Client: An isoleucine on a strand, flanked by other hydrophobic side chains, marks this site on a thioesterase domain-containing protein from Pseudomonadota.

The target sequence is: MNGVNALSEQALNDRFIADSVCFGCGPSNSQGLQLKVNYDPNDPKKIIGIFLPDPSLIGFPGITHGGIVFTALDCIACWSGMMLTKGPKALWLLRSAQVTYHRPAREGEPLYLSATIPNLAEAGRIQTVHNDARNESGDLLVNGQYKIVPLSPKKFMSVLGVKKLPEGWASWVDSTE

The starting minibinder, 77 residues long, is: MAEDTREEKLAKFLHSLNMLAQVFDIAFKRAGSKMERELKQNGGANAKKILEKYRKRFAKLLKQLKKDVKAAYEKYQ

Predicted structure:
Amino acid sequence: MNGVNALSEQALNDRFIADSVCFGCGPSNSQGLQLKVNYDPNDPKKIIGIFLPDPSLIGFPGITHGGIVFTALDCIACWSGMMLTKGPKALWLLRSAQVTYHRPAREGEPLYLSATIPNLAEAGRIQTVHNDARNESGDLLVNGQYKIVPLSPKKFMSVLGVKKLPEGWASWVDSTE
Amino acid sequence: MAEDTREEKLAKFLHSLNMLAQVFDIAFKRAGSKMERELKQNGGANAKKILEKYRKRFAKLLKQLKKDVKAAYEKYQ
């Protein structure tokens, strides 16, 4: 039984949307958060992520702005929709979110994210993602419930009023995985 | 629920190392690019001050990386 070498495993966003310029998870946005997303290596029903906030993203001195954490949680929620649901490939939009801030995210510390869909709905339905952000010590910083809506590529373009899929996202739609 | 096996713990630790390497590589490269820009714009008489500023920044990144690696080791041993 040969698996992928854990030290060389490519993040899901690097695999599937390498050309994306998404502010949160786009590998091709050098000004973005550069969130890296994977399955939990021992739980295929859990998506995990990590990023190190740039020092420019502070709110109060020494504190990463809470909106940055919200943004990262939004991206990992949509990744859980893409990777944990069955059916035709979809693009996911945030419908609503509830978040609770328990502790501040300290400047200079990586944020460790996780997301699950404990009550997985049928493909094509709104999903409720349960996610959280923790520091390296495992302290809970923020937890959330993000409701995400799947759209076919055609419906996505129609809703957004665009004539083609955003850069990188066509590669996801056309992928065989 | 059974506890992770030794092999599963090692896989989780190595996965954490891989992810930390990627996000810190991004941070080092960003700091390096900012340093290069500042030296081009304000070098000459200010070069020593700019280099010392970024030496401290790189040291802070290394210290944080050590902290995160230690946390991963303790979590998965």
């Amino acid at each position: 039984m040969n698996g992928v070498n854990a030290l060389s495993e490519q993040a899901l966003n690097d695999r599937f949307i390498a050309d994306s310029v998404c502010f949160g998870c786009g590998p091709s946005n050098s000004q973005g958060l550069q969130l890296k997303v994977n399955y939990d290596p021992n739980d295929p029903k859990k998506i995990i992520g990590i990023f190190l906030p740039d020092p420019s993203l502070i709110g109060f001195p020494g504190i990463t702005h809470g909106g940055i954490v919200f943004t990262a949680l939004d991206c990992i929620a949509c990744w859980s929709g893409m990777m944990l649901t069955k059916g035709p490939k979809a693009l996911w939009l945030l419908r609503s979110a509830q978040v609770t801030y328990h502790r501040p995210a300290r400047e200079g510390e990586p944020l460790y994210l996780s997301a699950t869909i404990p009550n997985l709905a049928e493909a094509g339905r709104i999903q409720t993602v349960h996610n959280d952000a923790r520091n390296e010590s495992g302290d809970l910083l923020v937890n959330g419930q993000y409701k995400i809506v799947p759209l076919s590529p055609k419906k996505f373009m129609s809703v957004l009023g665009v004539k083609k899929l955003p850069e990188g996202w066509a590669s996801w739609v056309d992928s065989t995985e | 629920m059974a506890e992770d096996t030794r092999e599963e713990k090692l896989a989780k630790f190595l996965h954490s190392l891989n992810m930390l390497a990627q996000v810190f590589d991004i941070a080092f490269k960003r700091a390096g690019s900012k340093m290069e820009r500042e030296l081009k714009q304000n070098g000459g008489a200010n070069a020593k001050k700019i280099l010392e500023k970024y030496r401290k920044r790189f040291a802070k990144l290394l210290k944080q990386l050590k902290k995160d690696v230690k946390a991963a080791y303790e979590k998965y041993q």

How do they meet?

Consultant: Every structure and every effect on binding here is computed, and none is measured. That isoleucine is target I50. The binder's first helix lies across it and its neighbours I48 and L52, while the second helix meets target loops bearing P110 and the acidic E109 and E136.

Client: Is D68S, in the binder's second helix, a favourable change?

Consultant: Yes, it is predicted to be favourable. The aspartate touches target P110 and hydrogen bonds to Y112, but holds a negative charge beside E136. Serine gives up those contacts and hydrogen bonds to E136 instead. Relief of repulsion probably outweighs the losses, which include binder K67's salt bridge to E136. This mutant becomes the running best.

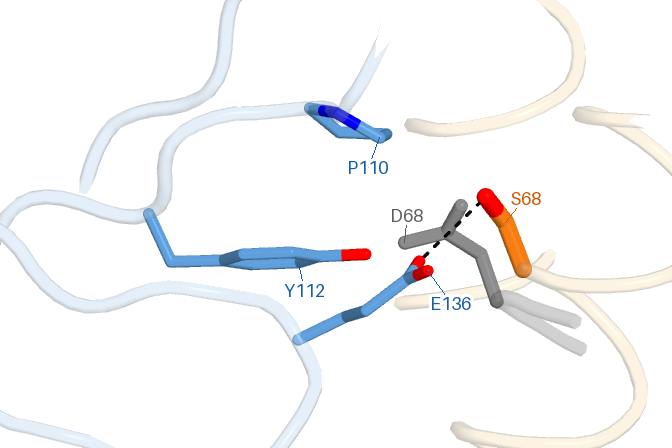
D68S beside target P110, Y112 and E136, with the old side chain gray, the new one orange and target residues blue. The close-ups each come from a single predicted structure, whose polar contacts are dashed; the description keeps to bonds found in a majority of the models.

Client: Do H15F, A59E and S68D together favour or disfavour binding?

Consultant: They disfavour it in the model, and are dropped. Binder position 15 touches target N38, P41 and I48 with either ring, and position 59 has no lasting contact. Aspartate 68 puts like charge back beside target E136, a likely cause given the previous mutant.

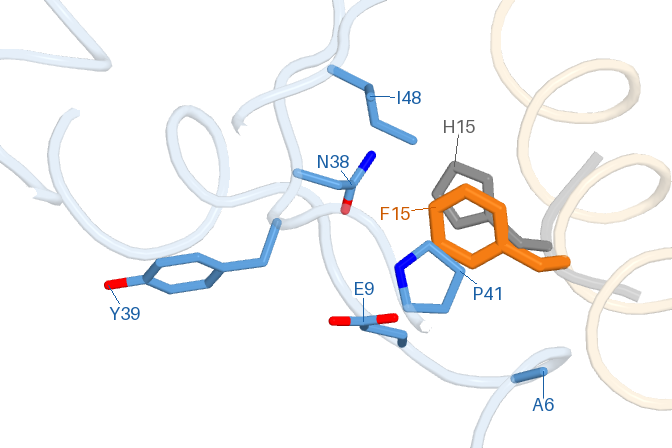
H15F near target N38, P41 and I48.

Client: Do N18Y, A27M and S68Y hold the target more firmly than the running best does?

Consultant: No, far less firmly, by prediction. Binder N18 hydrogen bonds to the backbone of target A6 and E9, A27 grazes L52, and S68 bonds to E136. Three bulkier side chains may crowd the interface, but the mutant has no reliable placement from which to read new contacts.

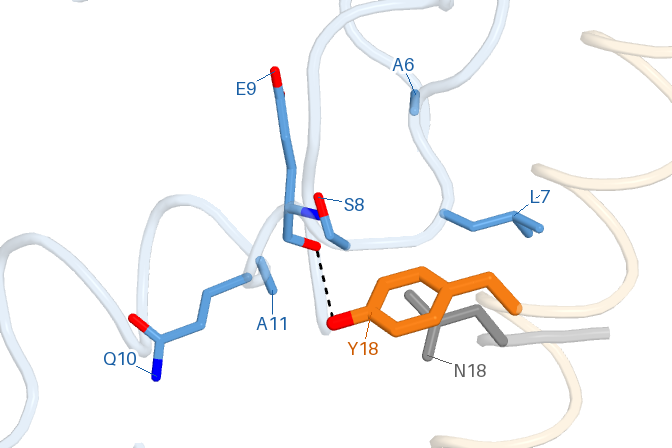
N18Y near target A6, L7 and E9.

Client: After E8R, V23L and R30Y, is binding more or less avid?

Consultant: Much less avid, the model suggests. In the running best, these first-helix positions span the site: E8 meets target N42, V23 rests on I50 and L52, and R30 pairs with D54 while bonding to the S30 and G32 backbone. Tyrosine cannot reproduce that charged network, though with the mutant's position uncertain, no single change can be blamed.

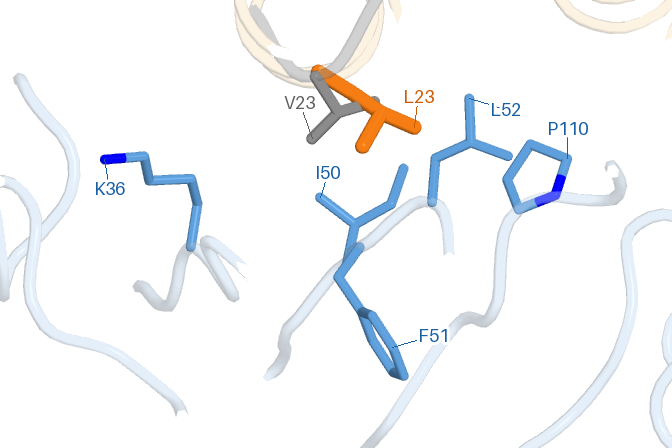
V23L near target I50, F51 and L52.

Client: Is K67H favourable?

Consultant: It is predicted to be neutral. The binder's lysine only brushes target E109 and E136. Histidine settles against E136, while binder V23 loses touch with target L52. There seems to be little net gain, so K67 stays.

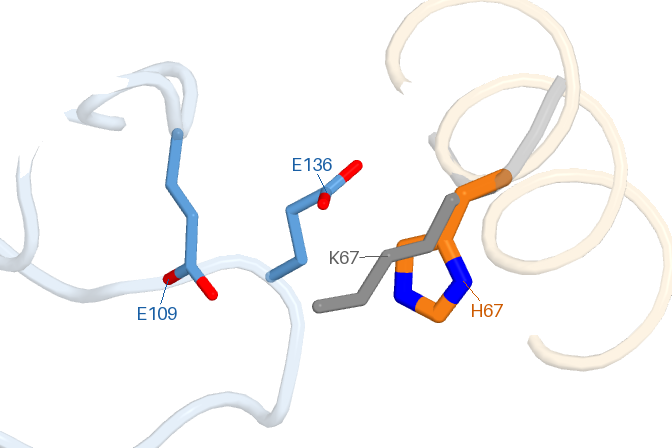
K67H beside target E109 and E136.

Client: Do K12L, R57K and Q64L favour or disfavour binding?

Consultant: Neither, as modelled. Binder L12 adds target P41 to the existing N42 contact, but K57 lets go of P55. L64 keeps only target G108, losing E109, P110 and a hydrogen bond to E136. Gains and losses may cancel, and the running best stands.

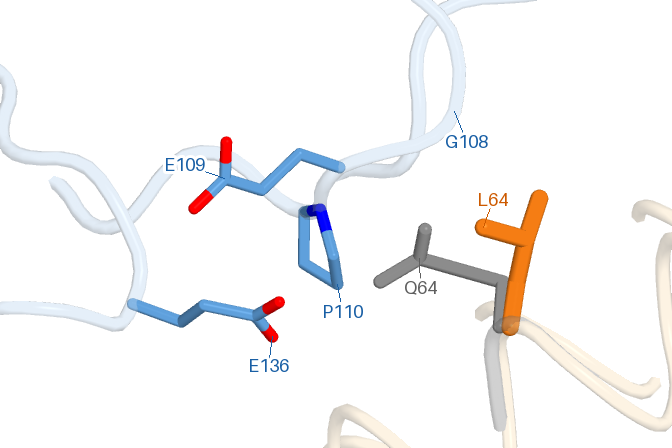
Q64L near target G108, E109, P110 and E136.

Client: Does V23A leave the target more firmly bound?

Consultant: No, the predicted hold is less firm. Valine sits against target I50 and L52, which alanine scarcely reaches. Binder E8 also loses target N42, and R30 its salt bridge to D54. As a lone change, this suggests that position 23 needs enough hydrophobic bulk to cover the patch.

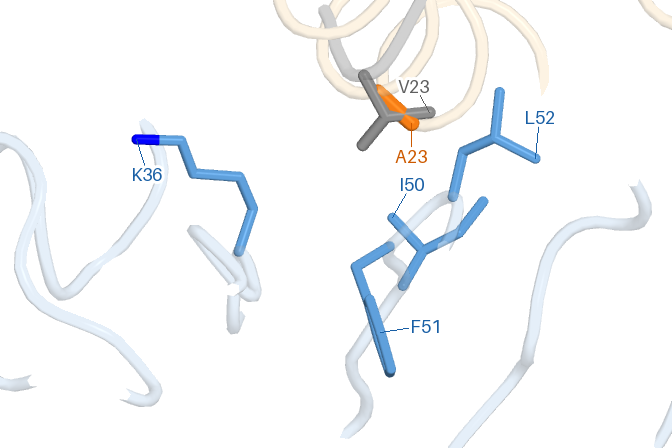
V23A over target I50, F51 and L52.

Client: With N18Y, I26V and R30W, does it bind more or less avidly?

Consultant: Far less avidly, according to the prediction, and no dependable bound arrangement emerges. Binder I26 normally leans on target Q34, while N18 and R30 bond to target backbone. Large aromatics may fit those polar spots poorly, but their effects cannot be separated from shortening residue 26.

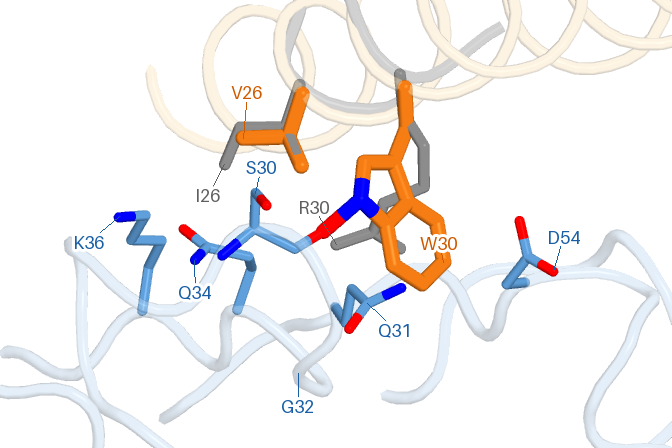
R30W and I26V near target S30, G32, Q34 and D54.

Client: Is the combination of A11Q, R30L and R57M favourable?

Consultant: No, it is computed to be unfavourable. Binder position 11 remains marginal, and M57 loses target P55. L30 still touches target D54, but a hydrocarbon side chain supplies neither the salt bridge nor the backbone hydrogen bonds. Since an earlier mutant tolerates losing P55, R30L is the likelier cause.

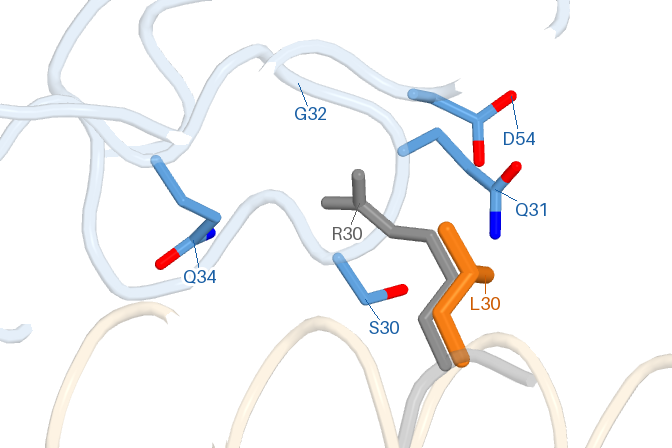
R30L beside target S30, G32 and D54.

Client: Do K12L, M19R and V23I favour or disfavour binding?

Consultant: They favour it in the prediction, and all three enter the running best. Binder L12 again adds target P41. Where methionine touches I50, R19 lies along target I48 and I50 and hydrogen bonds to the G49 backbone, using both its long stem and its polar tip. I23 keeps target I50 and trades L52 for F51 and P110. Binder Q22 also gains a bond to target D14 and contact with K36. The credit belongs to the set.

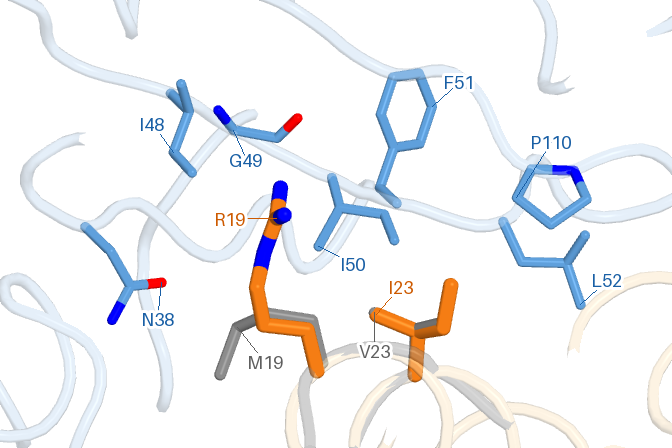
V23I and M19R near target I48, G49, I50, F51 and P110.

Client: Do I23V, I26Y and K34M give a firmer hold than the running best?

Consultant: No, a far weaker one is expected. Binder V23 gives up target F51 and P110 for L52, and M34 loses lysine's salt bridge to D54. Y26 keeps target Q34 and bonds to the S30 and G32 backbone, but binder R30 loses its own G32 bond, suggesting competition. Binder Q22 loses its contacts too, so the new hydrogen bonds come alongside widespread losses.

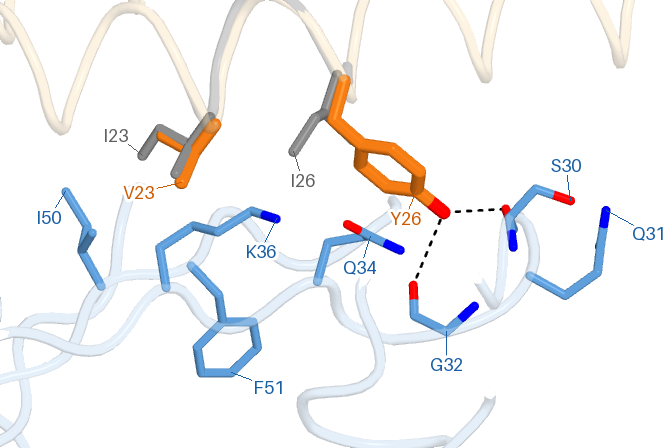
I23V and I26Y near target S30, G32, Q34, I50 and F51.

Client: After L14Q, H15L and Q22Y, is binding more or less avid?

Consultant: Less avid, as modelled. Binder Q14 loses leucine's contact with target L7. L15 still touches target P41 and E9 but lacks histidine's hydrogen bond to E9. Y22 keeps the bond to target D14 and adds one to K36, apparently without making up for the rest.

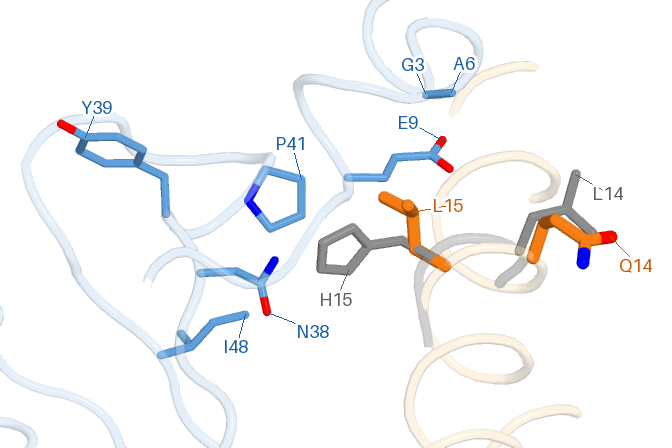
H15L and L14Q near target A6, E9 and P41.

Client: Are A11S, R19K and R30H favourable together?

Consultant: No, the prediction is unfavourable. Binder S11 loses alanine's contact with target G3. K19 keeps target I50 but leaves I48, and bonds to the backbone of E9 instead of G49. H30 bonds to target D54 without reaching S30 or G32. Arginine's length and forked tip may matter at both positions.

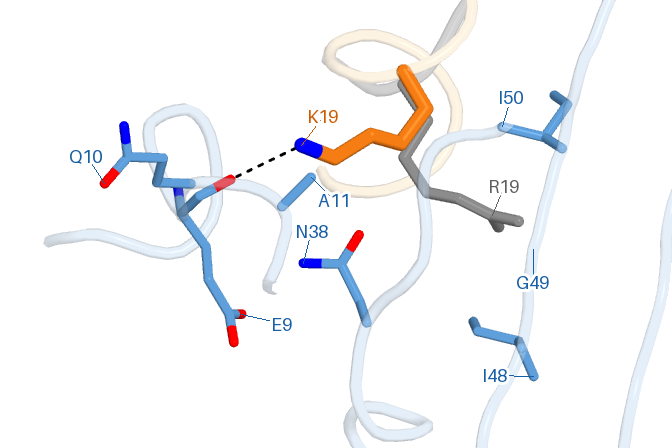
R19K near target E9, I48, G49 and I50.

Client: Do L14A, L17A and F24M favour or disfavour binding?

Consultant: They are predicted to disfavour it. Binder A14 no longer reaches target L7, and position 17 has no lasting contact either way. M24 keeps target L52 but loses the ring's contact with P110, while binder R19 loses its bond to G49. Thinner hydrophobic coverage is a plausible reason.

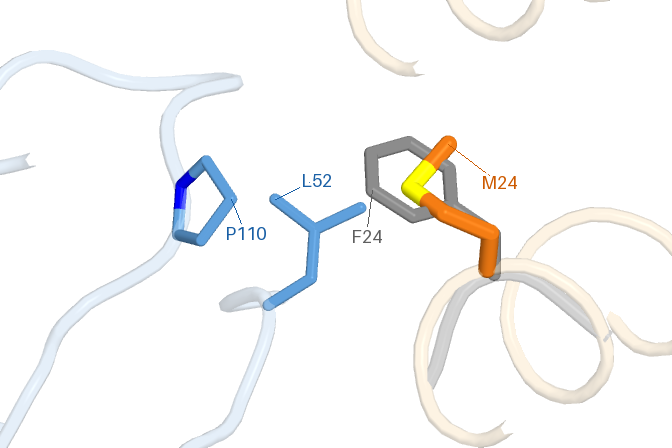
F24M beside target L52 and P110.

Client: Does H15N leave the target more firmly bound?

Consultant: No, about as firmly in the model, so it is not kept. Histidine touches target M1 and P41 and bonds to E9, whereas asparagine only skims them. Binder R19's bond to target G49 also goes. The contacts do not explain this tolerance, but neither bond appears essential.

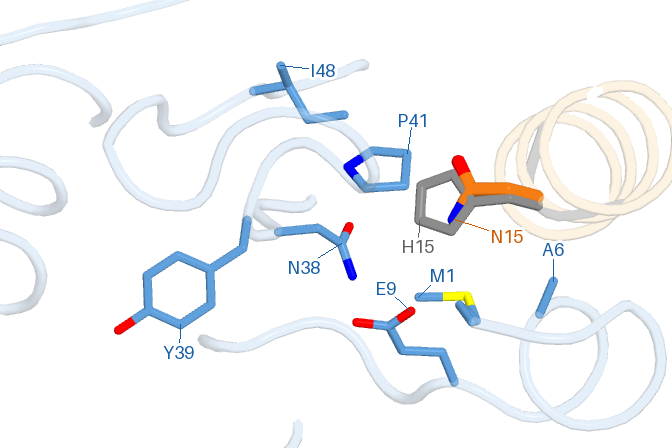
H15N near target M1, A6, E9 and P41.

Client: After R30A, Q64S and S68W, does it bind more or less avidly?

Consultant: Far less avidly, by prediction, with no trustworthy docked structure. Alanine removes the binder side chain that engages target S30, G32 and D54. Binder Q64 and S68 both bond to target E136, so shortening one and greatly enlarging the other may unsettle the second helix as well.

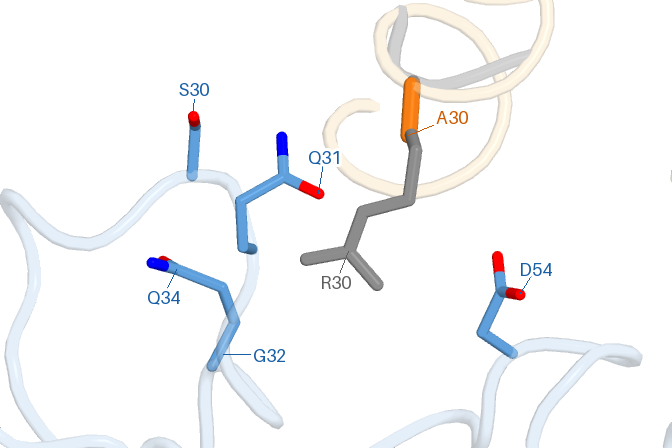
R30A, with the mutant laid onto the earlier design's pose, near target S30, G32 and D54.

Client: Are L14V, L17H and N18S favourable?

Consultant: They are computed to be neutral, and are left behind. Binder positions 14 and 18 lose target L7, position 18 also loses its backbone bonds to A6 and E9, and 17 stays out of contact. Binder H15 picks up L7, which may compensate, or this edge may contribute little.

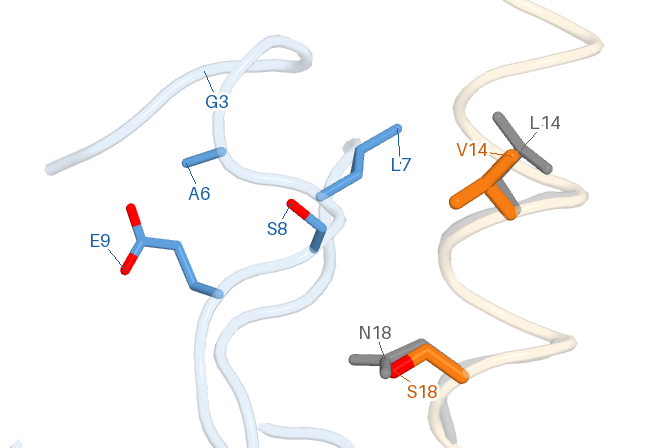
N18S and L14V near target A6, L7 and E9.

Client: Do M1S, H15F and A45K in the binder favour or disfavour binding?

Consultant: They favour predicted binding and join the running best. Binder loop positions 1 and 45 make no lasting contact before or after. F15 gives up target M1 and the E9 bond, keeps P41, and adds A6, N38 and I48. That packing is a plausible source of the gain, though it is not isolated. H15F also appears in an earlier, poorer mutant, where S68D or the different background may mask a benefit.

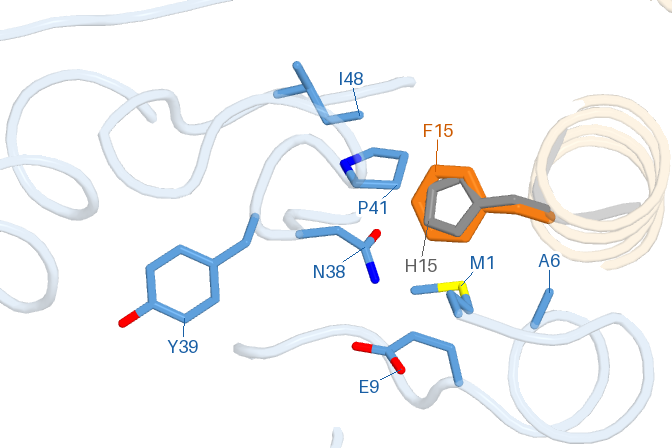
H15F among target A6, N38, P41 and I48.

Client: Which design is best overall?

Consultant: That one, carrying M1S, K12L, H15F, M19R, V23I, A45K and D68S. It is predicted to bind far better than the start, with a confidently modelled interface.

Its sequence is: SAEDTREEKLALFLFSLNRLAQIFDIAFKRAGSKMERELKQNGGKNAKKILEKYRKRFAKLLKQLKKSVKAAYEKYQ

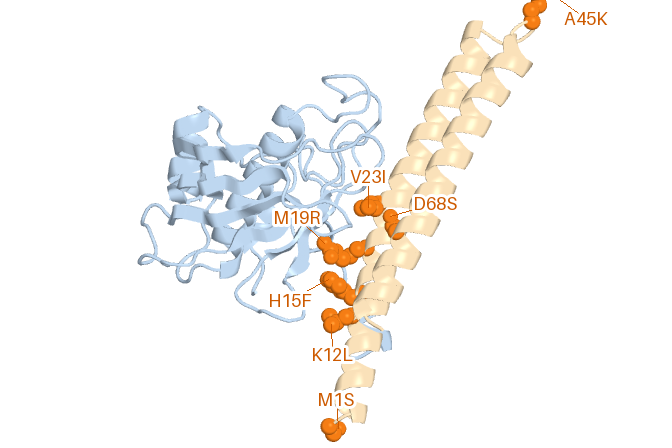
The final complex, with the target pale blue, the binder pale orange and side chains that differ from the start as orange spheres.

Client: What does this target want from a binder?

Consultant: The predictions favour a first helix that covers the hydrophobic surface: binder F15 against target P41 and I48, I23 against I50 and F51, and F24 against L52 and P110. Around these they favour long polar side chains, with binder R19 reaching target G49, R30 reaching the S30 and G32 backbone, and K34 pairing with D54. On the second helix, they favour a small, uncharged hydrogen bond donor at 68, facing target E136.

They argue most directly against aspartate at binder position 68 and alanine at 23. Every mutant that replaces R30, or puts a large aromatic at 18, 26 or 68, also fares worse, though always in company with other changes. Binder positions 14, 17 and 67 look more forgiving.